Side-chain swaps in a minibinder against a tail assembly chaperone protein

Target, the tail assembly chaperone protein: MLYVDFCAGGRDYKLRLNTRNIVMLEKQIGCNPIAIFGDGDTLPTITSMVAILYASLQYFHHGIGLNEAYDIYDDYIGDGHSASDFIKVILEVYKVSGLLPADASTEEAEKN

Starting binder: SEEEEAERIARELLEGDDIGEIFIKMLVEFRRLARRDLRLAELVVRALEEIYRTEPFEDPEAREIMSFMLFFARRILRLERRRRAR

A model of the two together, with the target as the first chain:
């Protein structure tokens, strides 16, 4: 099964969304997870980004709660990363979880 | 020409040092363009598609981010078309 390796605060995590966690995430953020990038003139909110991290942790790390996900995000930033670095992690998680296509040329061909 | 302007805009959207920052900047600028001039935004997406198809990407991460940019740019066009149809 595909997943994204994620390191924060010297700990290694495996990130992936499954159907159950996508449904839970949609209820939590009030929109399709894809829509966090498509509907505004600003960066996704920190609330949304941590909600995605939390949902992405559940498949491999079921015992991690939402408050711990905030701590993990803080550790990631404390390691010297930016919010834009985490955006790349989200996009990779979406890709391995089937929310994004593997290749833009595949998307172009489907529209023919 | 419109095609030359669209290619220039496409190249400007891809300018920058940090791939993650380029991605977010591109989404913001392209969304503004699509609201202002849907025809030109459509041509910009075609220019981005041509760049993705023909340009060598030495960094696999850059090619992957470009793929994500195209996905979201196409989505922005679809949403703008829907908004105008209401």
């Amino acid at each position: 099964m595909l997943y994204v390796d994620f390191c924060a605060g010297g700990r290694d995590y495996k990130l992936r969304l499954n159907t159950r966690n996508i449904v839970m995430l949609e209820k939590q953020i009030g929109c399709n997870p894809i829509a966090i990038f498509g509907d505004g003139d600003t960066l996704p909110t920190i609330t949304s980004m941590v909600a995605i991290l939390y949902a992405s942790l559940q498949y491999f790390h079921h015992g991690i709660g939402l408050n711990e996900a905030y701590d993990i995000y803080d550790d990631y930033i404390g390691d010297g990363h930016s919010a834009s670095d985490f955006i790349k992690v989200i996009l990779e998680v979406y890709k391995v979880s089937g929310l994004l296509p593997a290749d833009a040329s595949t998307e172009e061909a489907e529209k023919n | 020409s419109e095609e030359e302007e669209a290619e220039r805009i496409a190249r400007e959207l891809l300018e920058g040092d940090d791939i993650g920052e380029i991605f977010i900047k591109m989404l913001v600028e392209f969304r503004r363009l699509a609201r202002r001039d849907l025809r030109l935004a459509e041509l910009v997406v075609r220019a981005l598609e041509e760049i993705y198809r023909t340009e060598p990407f030495e960094d696999p991460e850059a090619r992957e981010i470009m793929s994500f940019m195209l996905f979201f740019a196409r989505r922005i066009l679809r949403l703008e078309r829907r908004r105008r149809a209401r």

All structures and outcomes here were computed rather than measured, each effect coming from a comparison of predicted complexes.

1. Predicted affinity (R74F): no appreciable departure from the baseline, which remained the starting design. Arg74, on binder helix 4, had hydrogen-bonded to the backbone of target Ala104. Phenylalanine could not make that bond and lay against target Glu108 instead. Either the bond was worth little or the new contact made up for it.

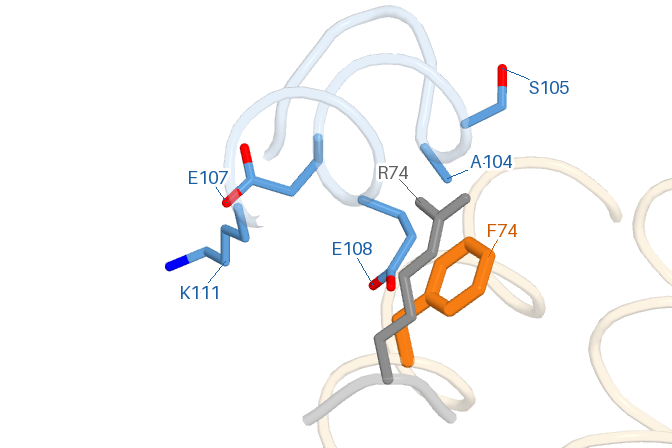
R74F near target Ala104, Glu107 and Glu108, with the old side chain in gray, the new one in orange and target residues in blue. The close-ups each come from a single predicted structure, whose polar contacts are dashed; the text counts only contacts that most of the models share.

2. With F71K/L79R introduced, the predicted affinity of the binder for the target fell sharply, and the mutant could not be placed reliably. Both swaps lay on binder helix 4. Phe71 had rested against target Ile34, Leu100 and Pro101, whereas Leu79 only grazed target Gly38 and Asp39. Putting a charge into the nonpolar site of Phe71 was the likelier cause, although the swaps were not separated.

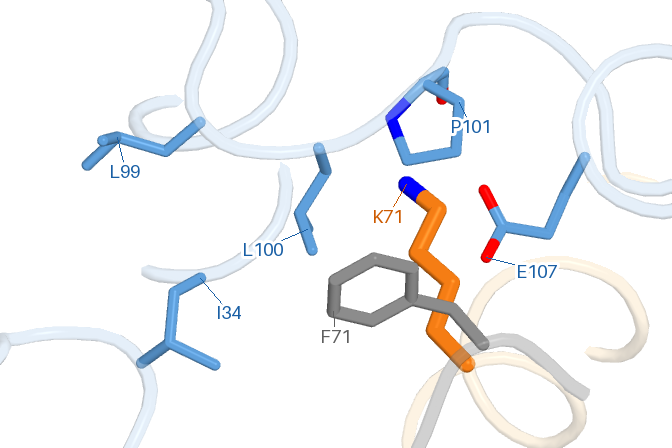
F71K, laid onto the earlier design's pose, with target Ile34, Leu100 and Pro101.

3. For predicted binding to the target, V28L/I65M was beneficial. On binder helix 2, Val28 had scarcely reached target Thr42, and the longer leucine settled against it. On helix 4, Met65 met target Leu91, where Ile65 had leaned on Lys88. Binder Arg31 also gained contact with target Asp39, including a hydrogen bond to its backbone. Longer nonpolar side chains may have filled the interface better, but neither swap could be credited alone. This mutant became the baseline.

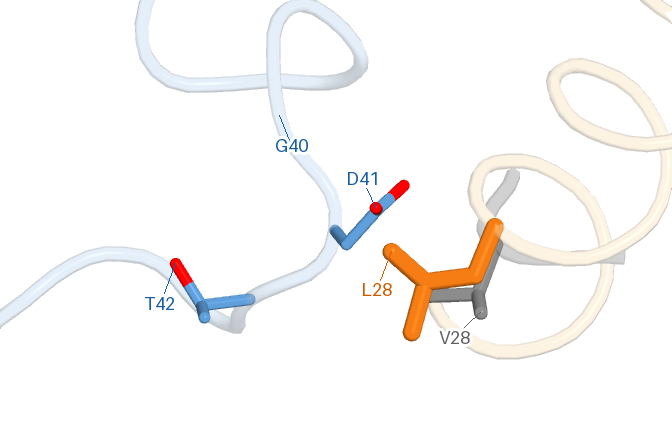
V28L beside target Gly40, Asp41 and Thr42.

4. Judged against the baseline, D18Y conferred diminished binding in the model. Asp18, in a binder loop, had hydrogen-bonded to target Ser84 despite lying near the like charge of target Asp85. Tyrosine removed that repulsion but found no lasting partner. Binder Ile24 picked up target Pro44, while binder Phe23 and Leu27 both lost target Phe37, and Phe23 also lost Ile87. The aspartate may therefore have helped to seat helix 2, and it was retained.

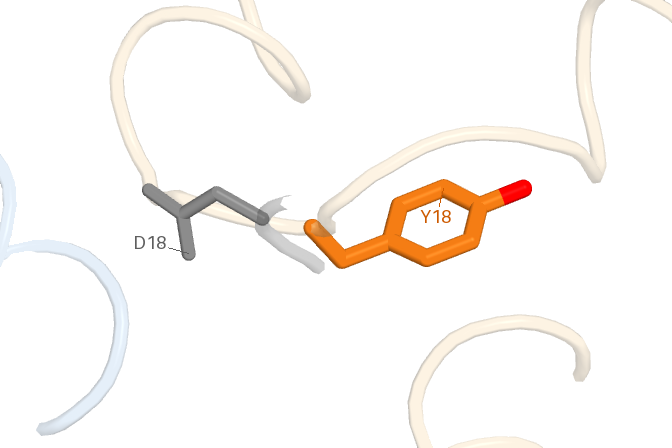
D18Y, with the old binder laid onto the new pose and no target residue close enough to be drawn.

5. Predicted affinity (F23W/R31K): a steep decline from the baseline. On binder helix 2, Trp23 touched the same target residues as Phe23, namely Phe37, Ile87 and Leu91. Lys31 kept arginine's hydrogen bond to the backbone of target Gly38 and traded the one to Asp39 for one to Gly40. Binder Asp18 lost its bond to target Ser84, which binder Ile24 now touched. These modest changes did not readily explain so large a drop, though the bulkier tryptophan may have nudged the helix. Neither swap was kept.

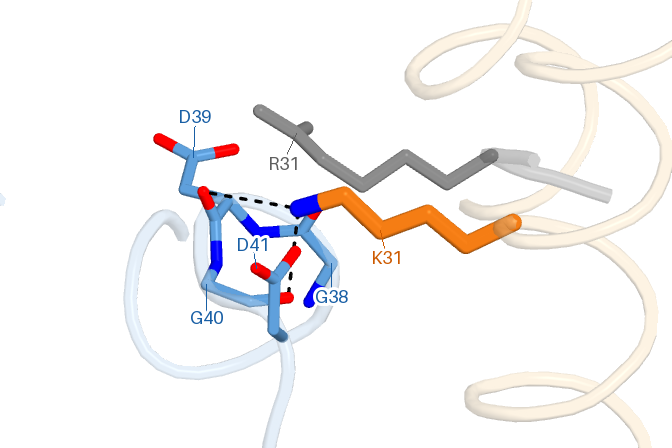
R31K beside target Gly38, Asp39, Gly40 and Asp41.

6. With R11H/E64K/M66A/R74N introduced, the modelled affinity fell, and the baseline stood. Binder positions 11 and 66 had no steady hold on the target before or after. On helix 4, Glu64 had formed a salt bridge with target Lys95 while lying near target Glu92, and Lys64 paired with Glu92 instead. Asn74 gave up arginine's bond to the backbone of target Ala104 and only brushed Ala109. Binder Tyr52 and Leu70 also lost their packing against Ala104, and Phe71 lost target Ile34. This wider loosening may have outweighed the new charge pair, but no single swap could be blamed.

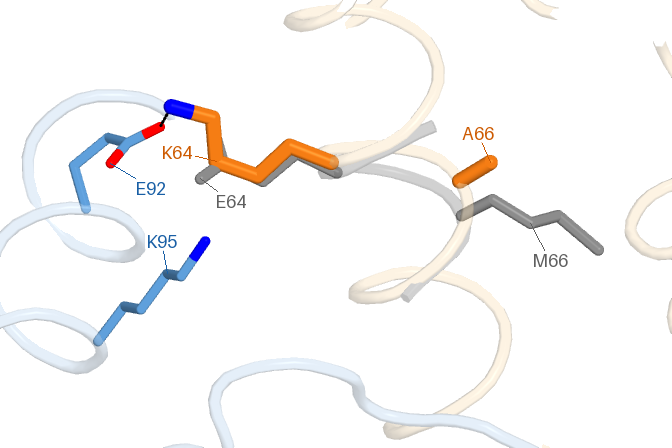
E64K and M66A, with target Glu92 and Lys95.

7. For predicted binding, F71S was severely harmful, leaving no dependable model of the complex. Serine was too small and polar to cover target Ile34, Leu100 and Pro101 as the ring had. Made alone, this swap showed how much depended on binder Phe71, which stayed. Together with the Lys71 mutant, it suggested that the site needed nonpolar bulk.

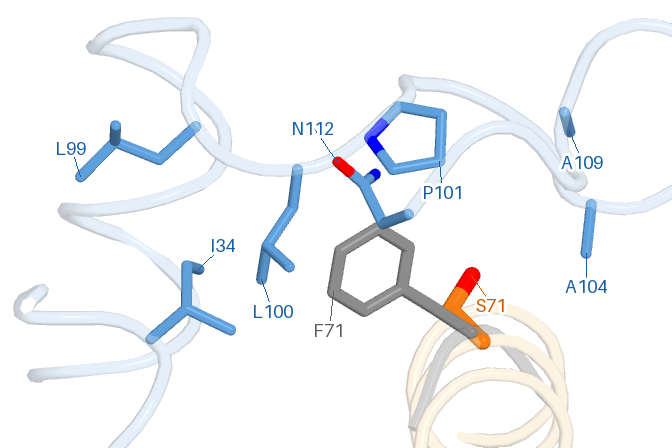
F71S, laid onto the earlier design's pose, with target Ile34, Leu99, Leu100 and Pro101.

8. Relative to the baseline, I19L conferred improved binding in the prediction. At this position on binder helix 2, both isoleucine and leucine only skimmed target Lys88, and binder Arg31 actually lost its hydrogen bond and packing with target Asp39. The contacts did not account for the gain. Leucine generally suits a helix better than the β-branched isoleucine does, which might have contributed. The swap was carried into the new baseline.

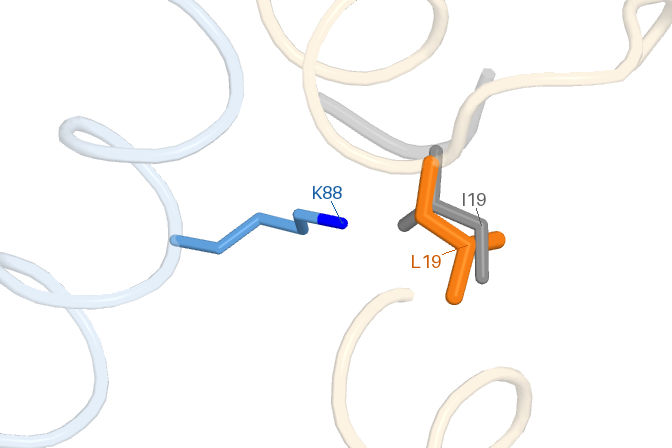
I19L beside target Lys88.

9. Predicted affinity (I24L): essentially no departure from the baseline. Leu24, on binder helix 2, nestled against target Leu43 and Ile87 just as Ile24 had. The two side chains have the same volume and similar hydrophobicity, and the site appeared indifferent to their branching. The baseline was unchanged.

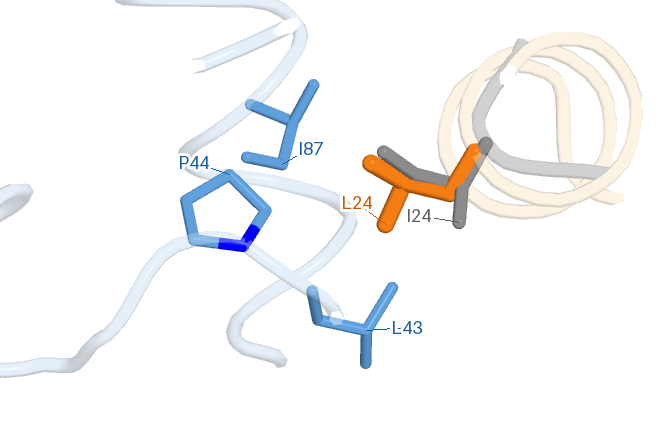
I24L with target Leu43, Pro44 and Ile87.

10. With I24L/R31K/E50R/L70I introduced, the computed affinity rose. Binder Leu24 again met target Leu43 and Ile87. Arg31 had by then been only loosely engaged with the target's Gly38 to Gly40 loop, whereas Lys31 hydrogen-bonded to the backbone of Gly38 and Asp39 and lay against Gly40. Position 50, on binder helix 3, made no steady contact with either charge. Ile70, on helix 4, drew back from target Ala104, and binder Tyr52 shifted its packing from Ala104 to Ser105.

Since I24L alone had been neutral, the lysine's grip on the loop was a plausible but unproven source of the gain. Its presence here also cast suspicion on Trp23 in mutant 5. All four swaps entered the baseline.

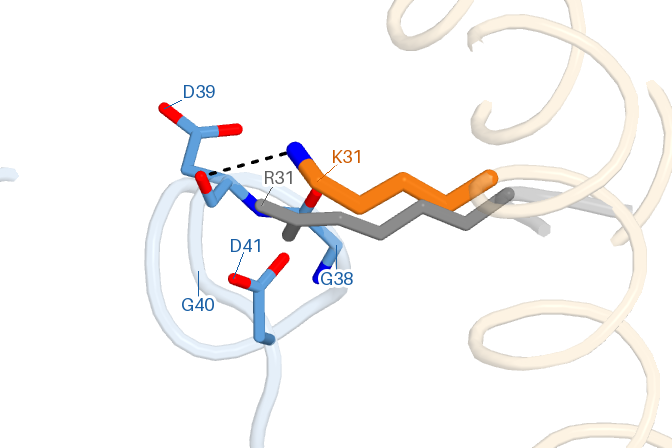
R31K with the target stretch from Gly38 to Asp41.

11. For predicted binding, G20Q/L24A was strongly harmful and was set aside. On binder helix 2, Gln20 pressed against target Ser84 and Lys88, which glycine had hardly reached. Ala24 kept target Leu43 but fell short of Ile87. Binder Ser67 gained hydrogen bonds to target Asp103 and Ser105, while binder Arg74 lost its bond to Ala104 and Lys31 its packing against Gly40. Crowding at position 20, a cavity at position 24, or both could have been responsible.

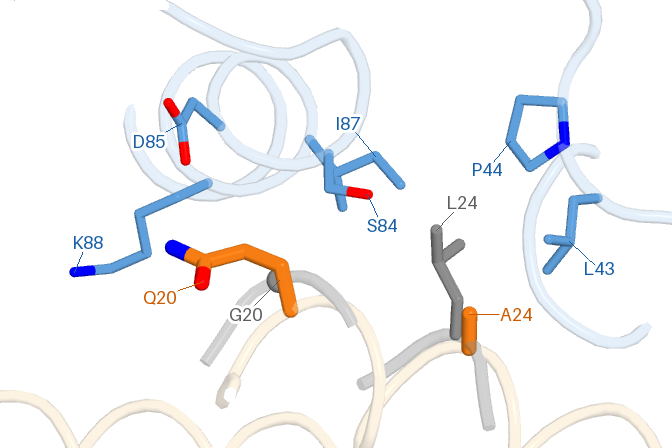
G20Q and L24A with target Leu43, Ser84, Ile87 and Lys88.

12. Judged against the baseline, R81Y conferred no real change in modelled binding. Arg81, late in binder helix 4, had only fleeting contact with target Asn112, and tyrosine made no steady contact at all. The position seemed too peripheral to matter, and arginine remained.

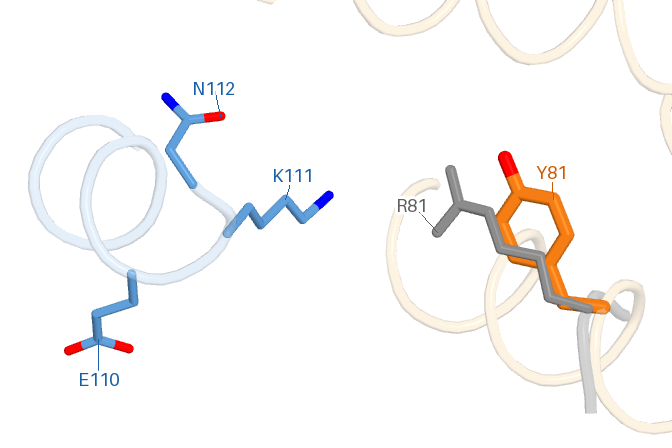
R81Y near target Glu110, Lys111 and Asn112.

13. Predicted affinity (L24Y): a large decline from the baseline. Binder Tyr24 kept leucine's partners, target Leu43 and Ile87, and reached Pro44 and Ser84 as well. Touching more of the target thus did not mean a better fit. The rigid ring and its hydroxyl were probably ill matched to a site that had accepted the smaller isoleucine and leucine equally, and Leu24 stayed.

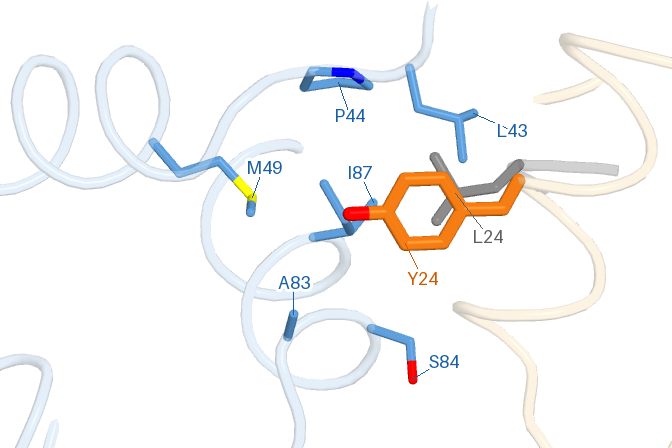
L24Y among target Leu43, Pro44, Ser84 and Ile87.

14. With L24F/K31D introduced, the predicted affinity dropped steeply, and the baseline was kept. Binder Phe24 added target Pro44 to Leu43 and Ile87. Asp31 still touched target Gly40 but lacked lysine's backbone hydrogen bonds, and it brought negative charge to a loop already carrying Asp39 and Asp41. Binder Leu28 lost target Leu43, Leu79 lost Asp39, and Arg75 lost its salt bridge to that same aspartate. Either an oversized ring or charge repulsion could explain the result.

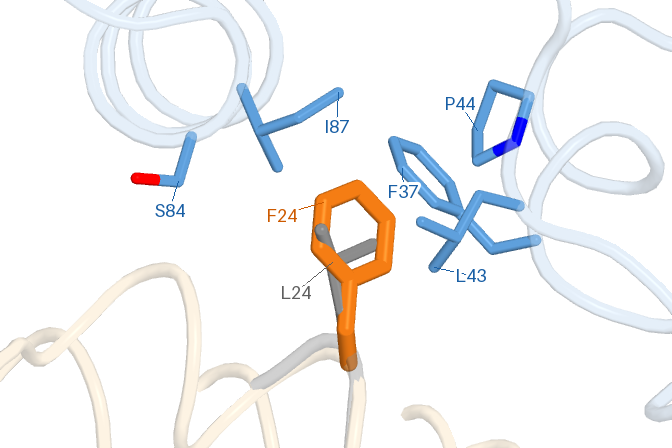
L24F among target Phe37, Leu43, Pro44 and Ile87.

15. For binding in the model, L27S/E42Q/F72S/L79F was very harmful, and no trustworthy arrangement of the two proteins emerged. Binder Leu27 had covered target Phe37, and binder Phe72 had sat among target Ile34, Phe37, Leu91 and Leu100. Leu79 had lain against target Asp39, while Glu42, on binder helix 3, had no stable contact. The serines probably hollowed out the nonpolar center of the interface, although neither was tested alone. None of the swaps was adopted.

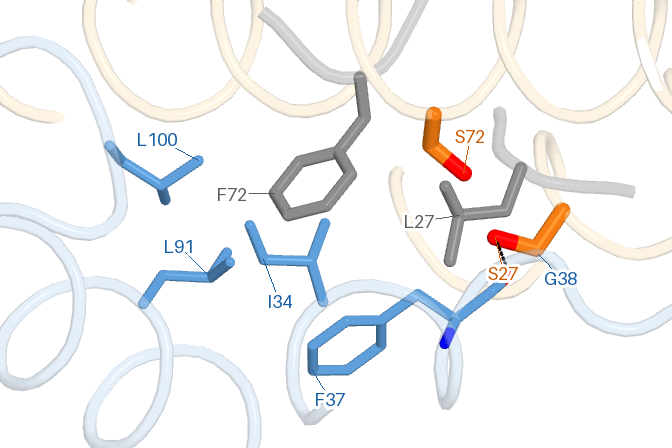
F72S and L27S with target Ile34, Phe37, Leu91 and Leu100.

16. Compared with the baseline, D18T/L24M/E64K/S67K conferred greatly diminished predicted binding and was discarded. The mutant's position on the target was too uncertain for new contacts to be read. The swaps replaced binder residues that had held target Ser84 (Asp18), Leu43 and Ile87 (Leu24), Lys95 (Glu64) and the backbone of Ala104 (Ser67). Disturbing these dispersed anchors together may have been too much, but their separate effects were unknown.

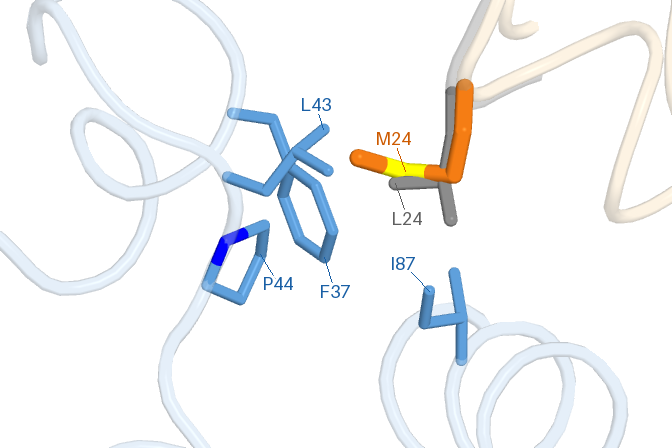
L24M with target Phe37, Leu43, Pro44 and Ile87.

17. Predicted affinity (L19F/L24A/E42I/S67G): a large decline from the baseline. Binder Phe19 reached target Lys88 and Leu91, while binder Met65 lost Leu91. Ala24 again failed to reach target Ile87, Ile42 stayed clear of the target, and Gly67 lost serine's bond to the backbone of target Ala104. Binder Lys31 exchanged its bond to target Gly38 for a salt bridge with Asp41, and binder Tyr52 gained a hold on Ala104. An underfilled site at position 24 would fit both alanine mutants, though glycine could also have weakened helix 4. The swaps were not kept.

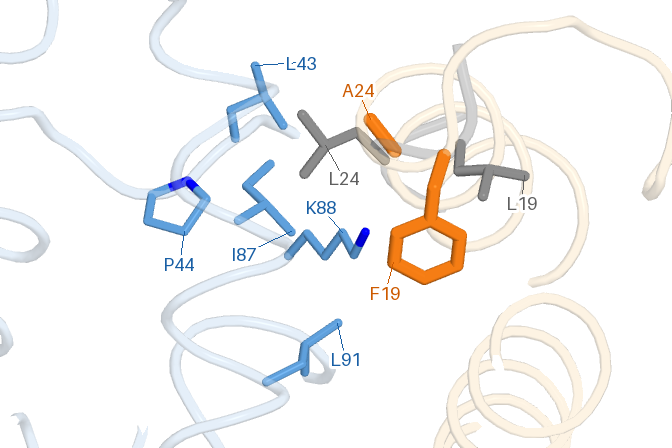
L24A and L19F with target Leu43, Ile87, Lys88 and Leu91.

The best design overall was mutant 10, carrying I19L/I24L/V28L/R31K/E50R/I65M/L70I. Its interface was modelled with confidence, and it was predicted to bind far better than the starting design.

Final binder: SEEEEAERIARELLEGDDLGEIFLKMLLEFKRLARRDLRLAELVVRALERIYRTEPFEDPEAREMMSFMIFFARRILRLERRRRAR

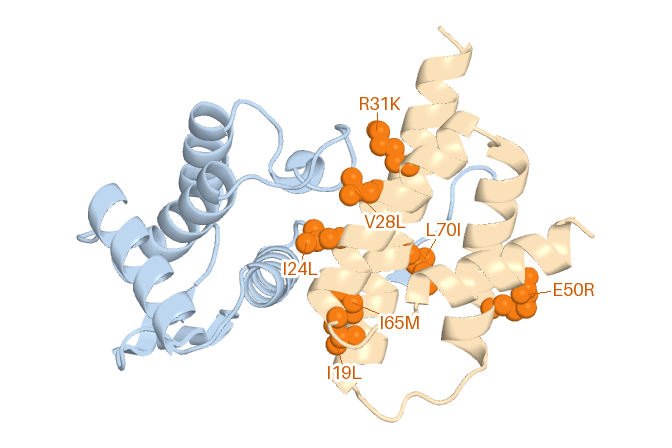
The final complex, with the target in pale blue, the binder in pale orange and side chains that differ from the start as orange spheres.

For this target, the predictions favored a nonpolar face built from binder helices 2 and 4. Binder Phe23, Leu27, Phe68, Phe71 and Phe72 covered the surface formed by target Ile34, Phe37, Ile87, Leu91, Leu100 and Pro101, with the clearest evidence for a large hydrophobic side chain at position 71. Position 24 suited leucine or isoleucine against target Leu43 and Ile87. Leu28 and Met65, gained together, extended this face, and leucine was preferred to isoleucine at position 19.

Around the rim, the predictions favored polar side chains with definite partners: binder Asp18 at target Ser84, and Lys31 along the backbone of the target's acidic Gly38 to Asp41 loop. Binder Glu64 and Arg75 made salt bridges to target Lys95 and Asp39, and binder Tyr52 and Ser67 hydrogen-bonded to target Asp103 and Ala104, though none of these was tested alone. Positions 74 and 81 each tolerated an aromatic replacement.

The swaps most clearly disfavored were serine at binder position 71 and tyrosine at 18 or 24. Combined mutants also argued, less directly, against lysine at 71, serine at 27 or 72, tryptophan at 23, alanine or phenylalanine at 24, and negative charge at 31.